# Designing an antibody Fv against ribosomal protein L19

Target, ribosomal protein L19 from Ulvophyceae: MKLSQLVKSIESDFLKKDLPAFNVGNLVNVNVLIQESNKKRLQSYQGTITSQHKAGLNSTITVRRVSKGVGVDRIFPIHSPDIQSIEVVPSKK

Starting Fv, numbered sequentially along each chain: VH: EVQLVESGGGLVQPGGSLRLSCAASGFTISGYVMHWVRQATGKGLEWVSGIYRFDFTYYPDSVKGRFTISRENAKNSLYLQMNSLRAGDTAVYYCARILGPALYPENGMAVWGQGTTVTVSS VL: DIQMTQSPSTLSASVGDRVTITCRASQSIEWKLAWYQQKPGKAPKLLIYKASSLHSGVPSRFSGSGSGTEFTLTISSLQPDDFATYYCKQHEGLITFGQGTKVEIK

In silico complex, binder last:
Amino acid sequence: MKLSQLVKSIESDFLKKDLPAFNVGNLVNVNVLIQESNKKRLQSYQGTITSQHKAGLNSTITVRRVSKGVGVDRIFPIHSPDIQSIEVVPSKK
Amino acid sequence: EVQLVESGGGLVQPGGSLRLSCAASGFTISGYVMHWVRQATGKGLEWVSGIYRFDFTYYPDSVKGRFTISRENAKNSLYLQMNSLRAGDTAVYYCARILGPALYPENGMAVWGQGTTVTVSS
Amino acid sequence: DIQMTQSPSTLSASVGDRVTITCRASQSIEWKLAWYQQKPGKAPKLLIYKASSLHSGVPSRFSGSGSGTEFTLTISSLQPDDFATYYCKQHEGLITFGQGTKVEIK
């Protein structure tokens, strides 16, 4: 198997068609592994997806958090080992 | 068809060891968050281990240091190594898969095996 | 650790009754709650995830509500297939289940 075929096979395993797709405007929790002193812990970054960039293993989402009227954008490479998971926050009714 | 089948349960003396296996079919086990959950006869459900993206593992204090969750992608199988067993570890052990792939979990345990029974007795 | 307390522990009901089961968390778990049904000798089945999202194939008479520390599973009109034990489970911290609520025929 050529390296390019292997990379595409790995990408297809992570891009399941049955998974609910992220949409711009969704509120998400990005659960990030961060290094604190001599251990790792999970930190949740909650915000609204403002853009997506589909580039296989280099795919990213931009997540905007608004705090005290200030908007801050953060770009997450979604296949990074620093991202443990991304959860869609359910809408209130 | 998505299926989980546990095996490896049995009778073991206190202080002994046992290794449970969970064979997965219909999906690639490394792409999902997997858990072990146990239930003593007449009791409720108790989570005992989870394995997450990049093989990060988590345990409650009741089993930490004694139990080890792992998986083997070549065999599409999940394992639970149980050491220093106690009478309180007597239960039916289930393996379970979280809804959605590991990167986009919905955090409901949607697929369960039939369970395998562990009895810790003198 | 986050403790999950269900009430009642046992509930007697008749077919057609509206049944309500409550789950209380010892601290806020936001929306990070799921409900499971279990019949004797069987593995649990997922009913509801994210507090209120109905899992595929689960009848619409089941609904979930709540957020923060208090959550409710409701069966709008109890059917014979619904006599079972129900568990809530949180994933805000290390996973913990409620102690279970047994729904019995009256």
């Amino acid at each position: 198997m050529k390296l390019s075929q292997l990379v595409k096979s790995i990408e297809s395993d992570f891009l399941k068609k049955d998974l609910p797709a992220f949409n711009v405007g969704n509120l998400v929790n990005v659960n990030v592994l961060i290094q604190e002193s001599n251990k790792k812990r999970l930190q949740s970054y909650q915000g609204t997806i403002t853009s997506q960039h589909k580039a296989g293993l280099n795919s990213t989402i931009t997540v905007r958090r608004v705090s005290k009227g200030v908007g801050v954008d953060r770009i997450f490479p979604i296949h990074s080992p620093d991202i443990q998971s991304i959860e869609v926050v359910p809408s209130k009714k | 068809e998505v299926q989980l089948v546990e095996s490896g349960g049995g009778l073991v003396q206190p202080g002994g060891s046992l290794r449970l296996s969970c064979a997965a079919s219909g999906f690639t086990i490394s792409g999902y968050v997997m858990h072990w959950v146990r239930q003593a006869t007449g009791k409720g459900l108790e989570w005992v281990s989870g394995i997450y993206r990049f093989d990060f593992t988590y345990y409650p204090d009741s089993v930490k240091g004694r139990f080890t969750i792992s998986r083997e992608n070549a065999k599409n199988s999940l394992y639970l190594q149980m050491n220093s067993l106690r009478a309180g570890d007597t239960a039916v052990y289930y393996c379970a898969r979280i809804l959605g792939p590991a990167l986009y979990p919905e955090n409901g345990m949607a697929v369960w095996g039939q369970g395998t029974t562990v009895t810790v007795s003198s | 650790d986050i403790q999950m307390t269900q009430s009642p522990s046992t509930l007697s009901a008749s077919v057609g009754d509206r049944v309500t089961i409550t789950c209380r968390a010892s601290q806020s778990i936001e929306w990070k709650l799921a409900w499971y049904q279990q019949k004797p000798g069987k593995a649990p089945k997922l009913l509801i995830y994210k507090a209120s999202s109905l899992h595929s194939g689960v009848p619409s008479r089941f609904s979930g509500s709540g957020s923060g520390t208090e959550f409710t599973l409701t069966i709008s009109s109890l059917q014979p297939d619904d006599f079972a034990t129900y568990y809530c489970k949180q994933h805000e911290g290390l996973i913990t289940f409620g102690q279970g609520t047994k729904v019995e025929i009256k």

All structures and binding outcomes here are computed, not measured.

## Trial 1: heavy Phe54→Arg + light His91→Trp

Checked in silico, this pair looks like a major downgrade. In the starting design, our first reference, heavy Phe54 rests against target Pro81 and light His91 hydrogen-bonds to target Glu87. The variant has no reliable pose, so disruption of either contact is only an inference.

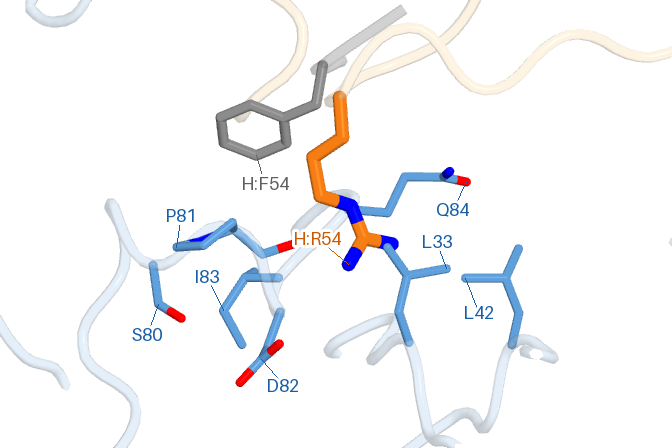
Heavy Phe54→Arg overlaid on the reference pose, with the old side chain gray, the new one orange, and target residues including Pro81 and Gln84 blue. Each close-up shows one of several predicted models, with close polar atoms joined by dashes; only those that persist from model to model count as bonds in the text.

## Trial 2: heavy Phe54→His + heavy Tyr104→Ser

The predicted effect on binding is an improvement, and this variant becomes the reference. Heavy His54 keeps the contact with target Pro81. In CDR-H3, heavy Tyr104 lies against target Phe22 and Ile86; serine gives up Ile86 but hydrogen-bonds to the target Ala21 backbone, suggesting that a small polar residue suits this loop. Heavy Arg53 also gains a salt bridge to target Asp18.

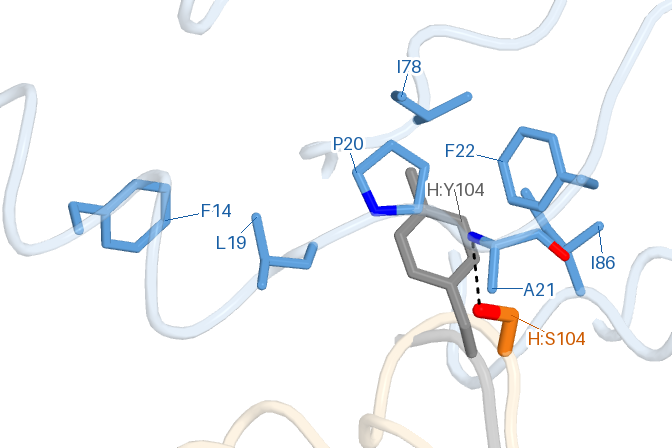
Heavy Tyr104→Ser beside target Ala21, Phe22 and Ile86.

## Trial 3: heavy His54→Tyr + heavy Ser104→Glu

Predicted affinity drops sharply. Heavy Tyr54 retains target Pro81 and hydrogen-bonds to the target His79 backbone, while heavy Glu104 keeps serine's contacts with target Ala21 and Phe22. These contacts do not explain the loss, though placing a charge beside Phe22 may be costly.

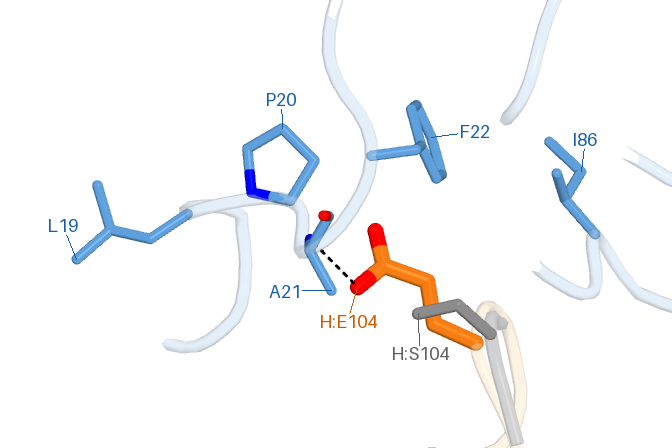
Heavy Ser104→Glu beside target Pro20, Ala21 and Phe22.

## Trial 4: heavy Pro101→Ala + light Trp31→Tyr

In silico, these mutations should raise affinity, and both are carried forward. Heavy position 101 only grazes target Leu19 before and after. In CDR-L1, light Tyr31 preserves tryptophan's packing against target Glu87, Val89 and Pro90 and adds hydrogen bonds to target Asn29 and Glu87. A ring bearing a hydroxyl plausibly suits this partly polar patch, although neither mutation is tested alone.

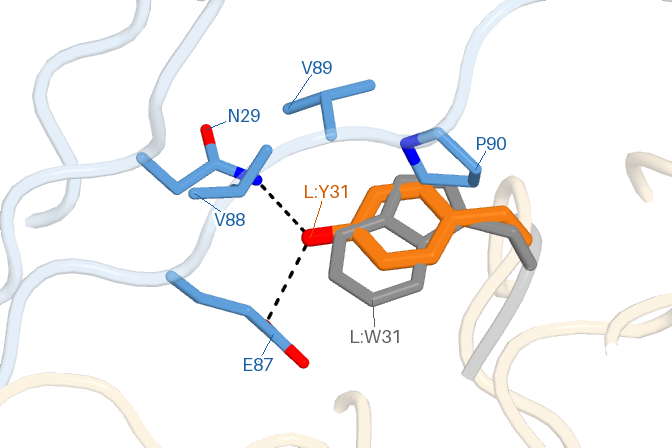
Light Trp31→Tyr beside target Asn29, Glu87, Val89 and Pro90.

## Trial 5: heavy Arg53→Asn + heavy Ser104→Pro

Introducing this pair greatly decreases modelled affinity. In the reference, heavy Arg53 of CDR-H2 pairs with target Asp18 and hydrogen-bonds to the backbone of target Ile78 and Ile83, while heavy Ser104 bonds to target Ala21. No dependable pose emerges, but asparagine lacks arginine's reach and charge, and proline cannot donate a hydrogen bond.

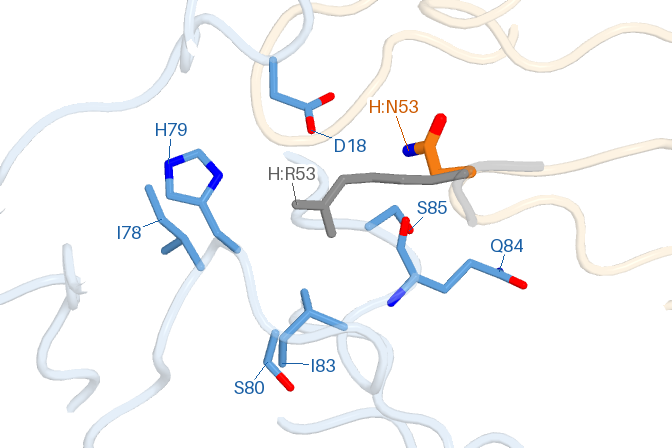
Heavy Arg53→Asn overlaid on the reference pose near target Asp18, Ile78 and Ile83.

## Trial 6: heavy Arg53→Leu + light His91→Lys

By computation, this looks like a much poorer binder. Leucine cannot reproduce the polar side-chain contacts of heavy Arg53. Light Lys91 could in principle replace histidine as a partner for target Glu87, but the variant cannot be placed well enough to tell.

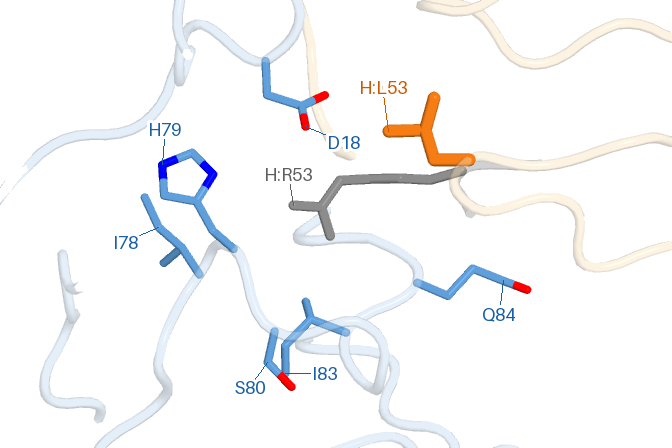
Heavy Arg53→Leu overlaid on the reference pose near target Asp18, Ile78 and Ile83.

## Trial 7: heavy Ser30→Glu + heavy His54→Phe

Relative to the reference, binding is predicted to improve, so both mutations are kept. In CDR-H1, heavy Ser30 hardly reaches target Lys17, whereas the longer, negatively charged glutamate forms a salt bridge with it. Restoring heavy Phe54 trades a hydrogen bond to the target Ser80 backbone for broader packing across target Phe14, Ser80 and Pro81. Either change could supply the gain.

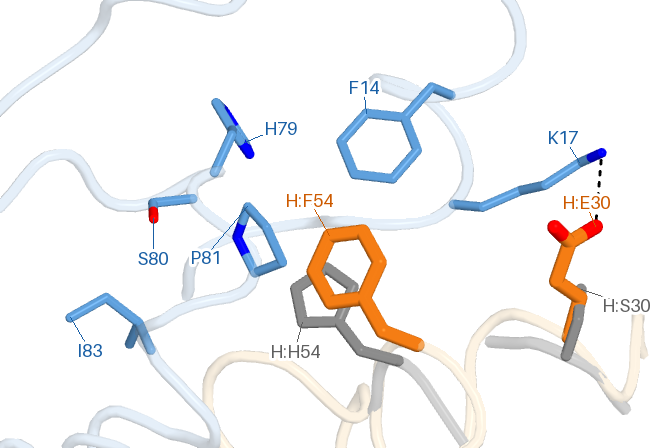
Heavy His54→Phe + heavy Ser30→Glu beside target Phe14, Lys17, Ser80 and Pro81.

## Trial 8: heavy Phe56→Trp + light Glu92→Ser

Computed affinity stays about the same, and the reference stands. Heavy Trp56 covers target Leu33 and Lys40 as phenylalanine does, and light position 92 makes no lasting contact in either form. New hydrogen bonds, from heavy Thr57 to target Lys40 and light Glu30 to target Gln46, bring no evident net benefit.

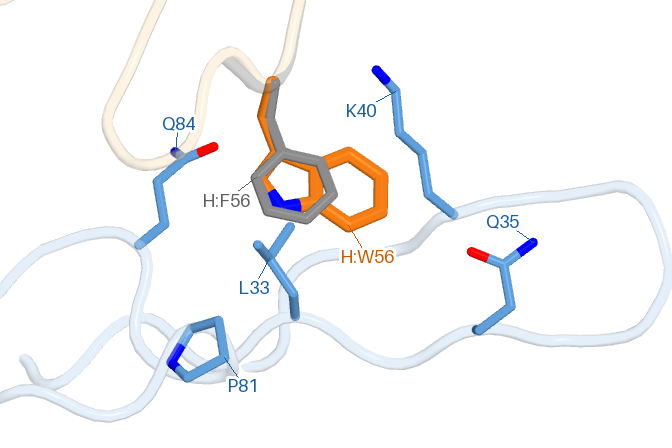
Heavy Phe56→Trp beside target Leu33 and Lys40.

## Trial 9: light Tyr31→Ile + light Ser52→Phe

In silico, this pair should lower affinity substantially. The hydrogen bonds and packing of light Tyr31 around target Glu87 disappear. Both new side chains instead touch target Met1, although light Ser52 has no stable contact in the reference. Heavy Arg53, Phe56 and Tyr58 each lose a contact too, suggesting a shift in the whole binding arrangement.

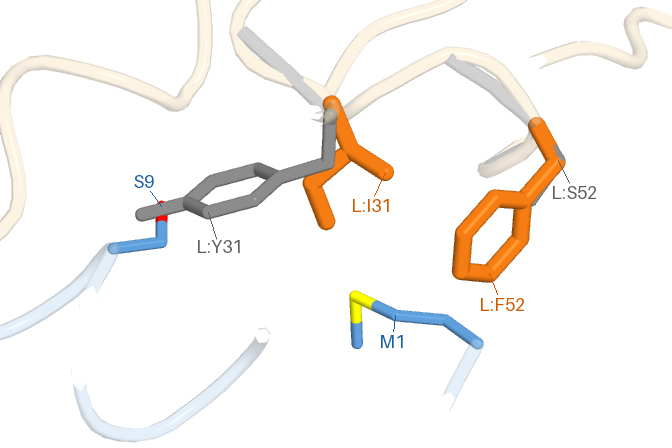
Light Tyr31→Ile + light Ser52→Phe near target Met1 and Ser9, with the old binder overlaid on the new pose.

## Trial 10: heavy Arg53→Lys + heavy Ala102→Pro

Introducing these mutations cuts expected affinity severely and leaves no trustworthy pose. Lysine keeps the charge, but may be unable to match heavy Arg53, whose branched guanidinium helps it engage target Asp18 and the backbone of target Ile78, Ser80 and Ile83. Heavy Ala102 only brushes target Gln84 and Ser85, yet proline there could distort CDR-H3.

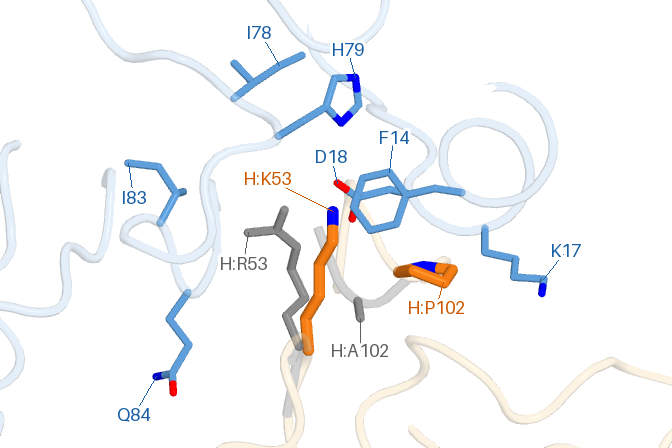
Heavy Arg53→Lys + heavy Ala102→Pro overlaid on the reference pose near target Asp18, Ile78, Ile83 and Gln84.

## Trial 11: heavy Tyr58→Arg + heavy Ser104→Phe

Checked in silico, this looks like a downgrade. Heavy Tyr58 lies against and hydrogen-bonds to target Gln84; arginine merely skims target Leu42. Heavy Phe104 touches more residues than serine but forfeits its hydrogen bonds to the backbone of target Leu19 and Ala21. The salt bridges to target Lys17 and Asp18 also vanish, and the extra packing apparently fails to compensate.

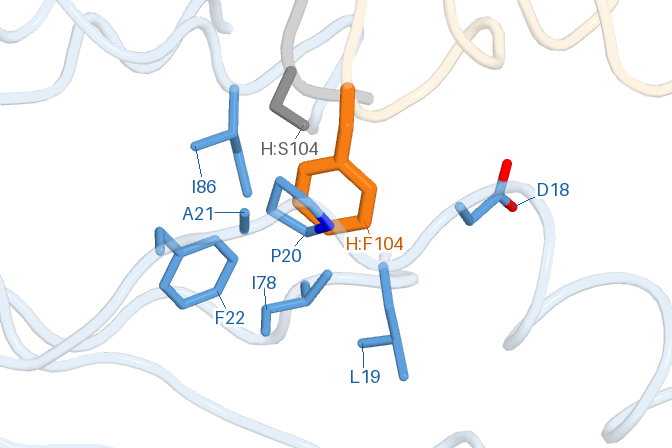
Heavy Ser104→Phe beside target Leu19, Ala21, Phe22 and Ile86.

## Trial 12: heavy Tyr52→Asn + heavy Tyr58→Ala

The modelled effect on binding is a large reduction. Both CDR-H2 tyrosines sit against target Gln84 in the reference. Smaller side chains probably leave that residue uncovered, though the variant's pose is too uncertain to confirm it.

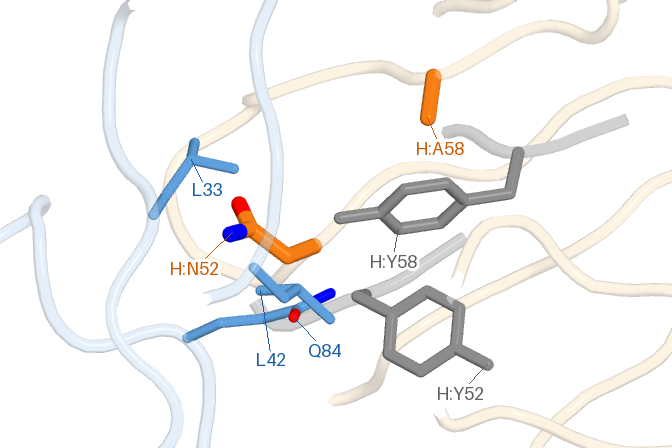
Heavy Tyr58→Ala + heavy Tyr52→Asn with target Leu33, Leu42 and Gln84.

## Trial 13: heavy Tyr58→Asn + heavy Ser104→Asp

Predicted affinity falls steeply. Heavy Asn58 loses tyrosine's hold on target Gln84, and heavy Asp104 keeps the backbone hydrogen bond to target Ala21 but not to target Leu19. Heavy Tyr52 also leaves target Gln84, and the salt bridge to target Lys17 breaks, so the damage seems to spread beyond the mutated sites.

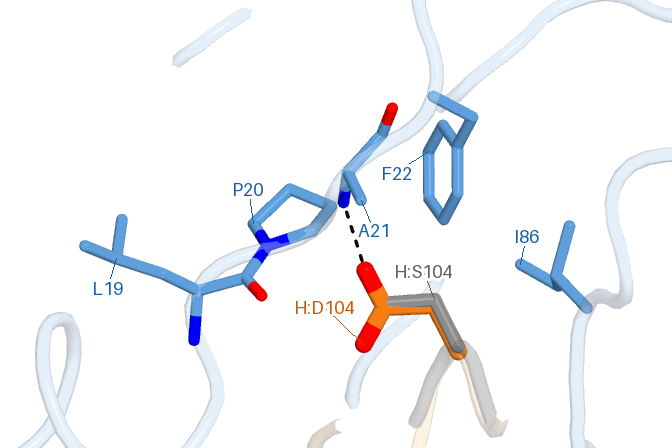
Heavy Ser104→Asp beside target Leu19, Ala21 and Phe22.

## Trial 14: heavy Leu103→Ile + light Ser52→Arg

According to the model, this pair should lower affinity. Heavy Ile103 preserves leucine's backbone-to-backbone hydrogen bond with target Ile86 but loses packing against target Asp18, Leu19 and Ile78, perhaps because it branches closer to the backbone. Light Arg52 gains a hydrogen bond to the target Ser91 backbone, while heavy Arg53 loses its salt bridge.

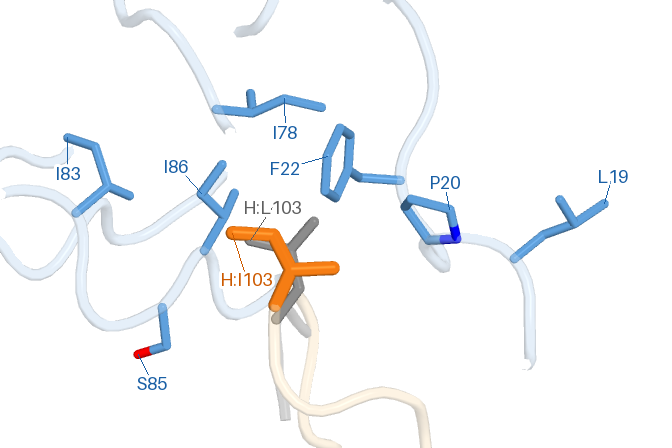
Heavy Leu103→Ile beside target Leu19, Pro20, Ile78 and Ile86.

## Trial 15: heavy Tyr52→Trp + heavy Ser104→Lys

Introducing this pair strongly decreases computed affinity. With no credible pose, explanations are tentative: tryptophan may crowd target Gln84 where heavy Tyr52 fits, and lysine may be too long to reproduce the hydrogen bonds of heavy Ser104 to target Leu19 and Ala21.

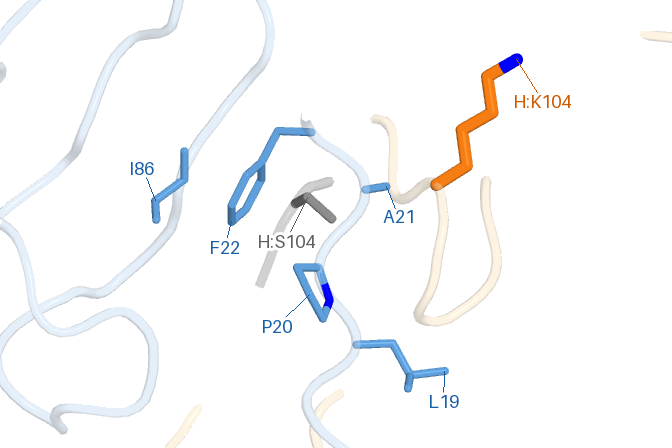
Heavy Ser104→Lys overlaid on the reference pose near target Leu19, Ala21 and Phe22.

## The final design

The best design is the reference from trial 7, carrying heavy Ser30→Glu + heavy Pro101→Ala + heavy Tyr104→Ser + light Trp31→Tyr, with heavy position 54 back at phenylalanine. It is predicted to bind far better than the start, through a confidently modelled interface.

Final Fv: VH: EVQLVESGGGLVQPGGSLRLSCAASGFTIEGYVMHWVRQATGKGLEWVSGIYRFDFTYYPDSVKGRFTISRENAKNSLYLQMNSLRAGDTAVYYCARILGAALSPENGMAVWGQGTTVTVSS VL: DIQMTQSPSTLSASVGDRVTITCRASQSIEYKLAWYQQKPGKAPKLLIYKASSLHSGVPSRFSGSGSGTEFTLTISSLQPDDFATYYCKQHEGLITFGQGTKVEIK

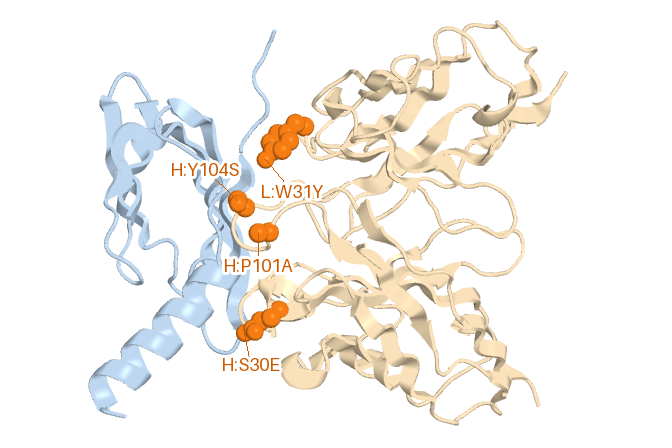
The final complex, with the target pale blue, the binder pale orange and side chains that differ from the start as orange spheres.

## What this target wants from a binder

Because every trial pairs two mutations, preferences at single positions are inferences. In CDR-H2, the predictions favor heavy Arg53 to link target Asp18 with the target backbone around Ile78 to Ile83. They also favor aromatic neighbors: heavy Tyr52 and Tyr58 on target Gln84, heavy Phe54 on target Phe14 and Pro81, and Phe or Trp at heavy 56.

In CDR-H3, they favor heavy Leu103 against target Leu19, Ile78 and Ile86, followed by the small hydrogen-bonding heavy Ser104. Acidic heavy Glu30 complements target Lys17, while light Tyr31, light His91 and heavy Asn107 supply hydrogen bonds to target Glu87.

The predictions argue against replacing heavy Arg53, even with lysine, removing the rings at heavy 52, heavy 58 or light 31, changing the branching at heavy 103, and putting bulk, charge or proline at heavy 104.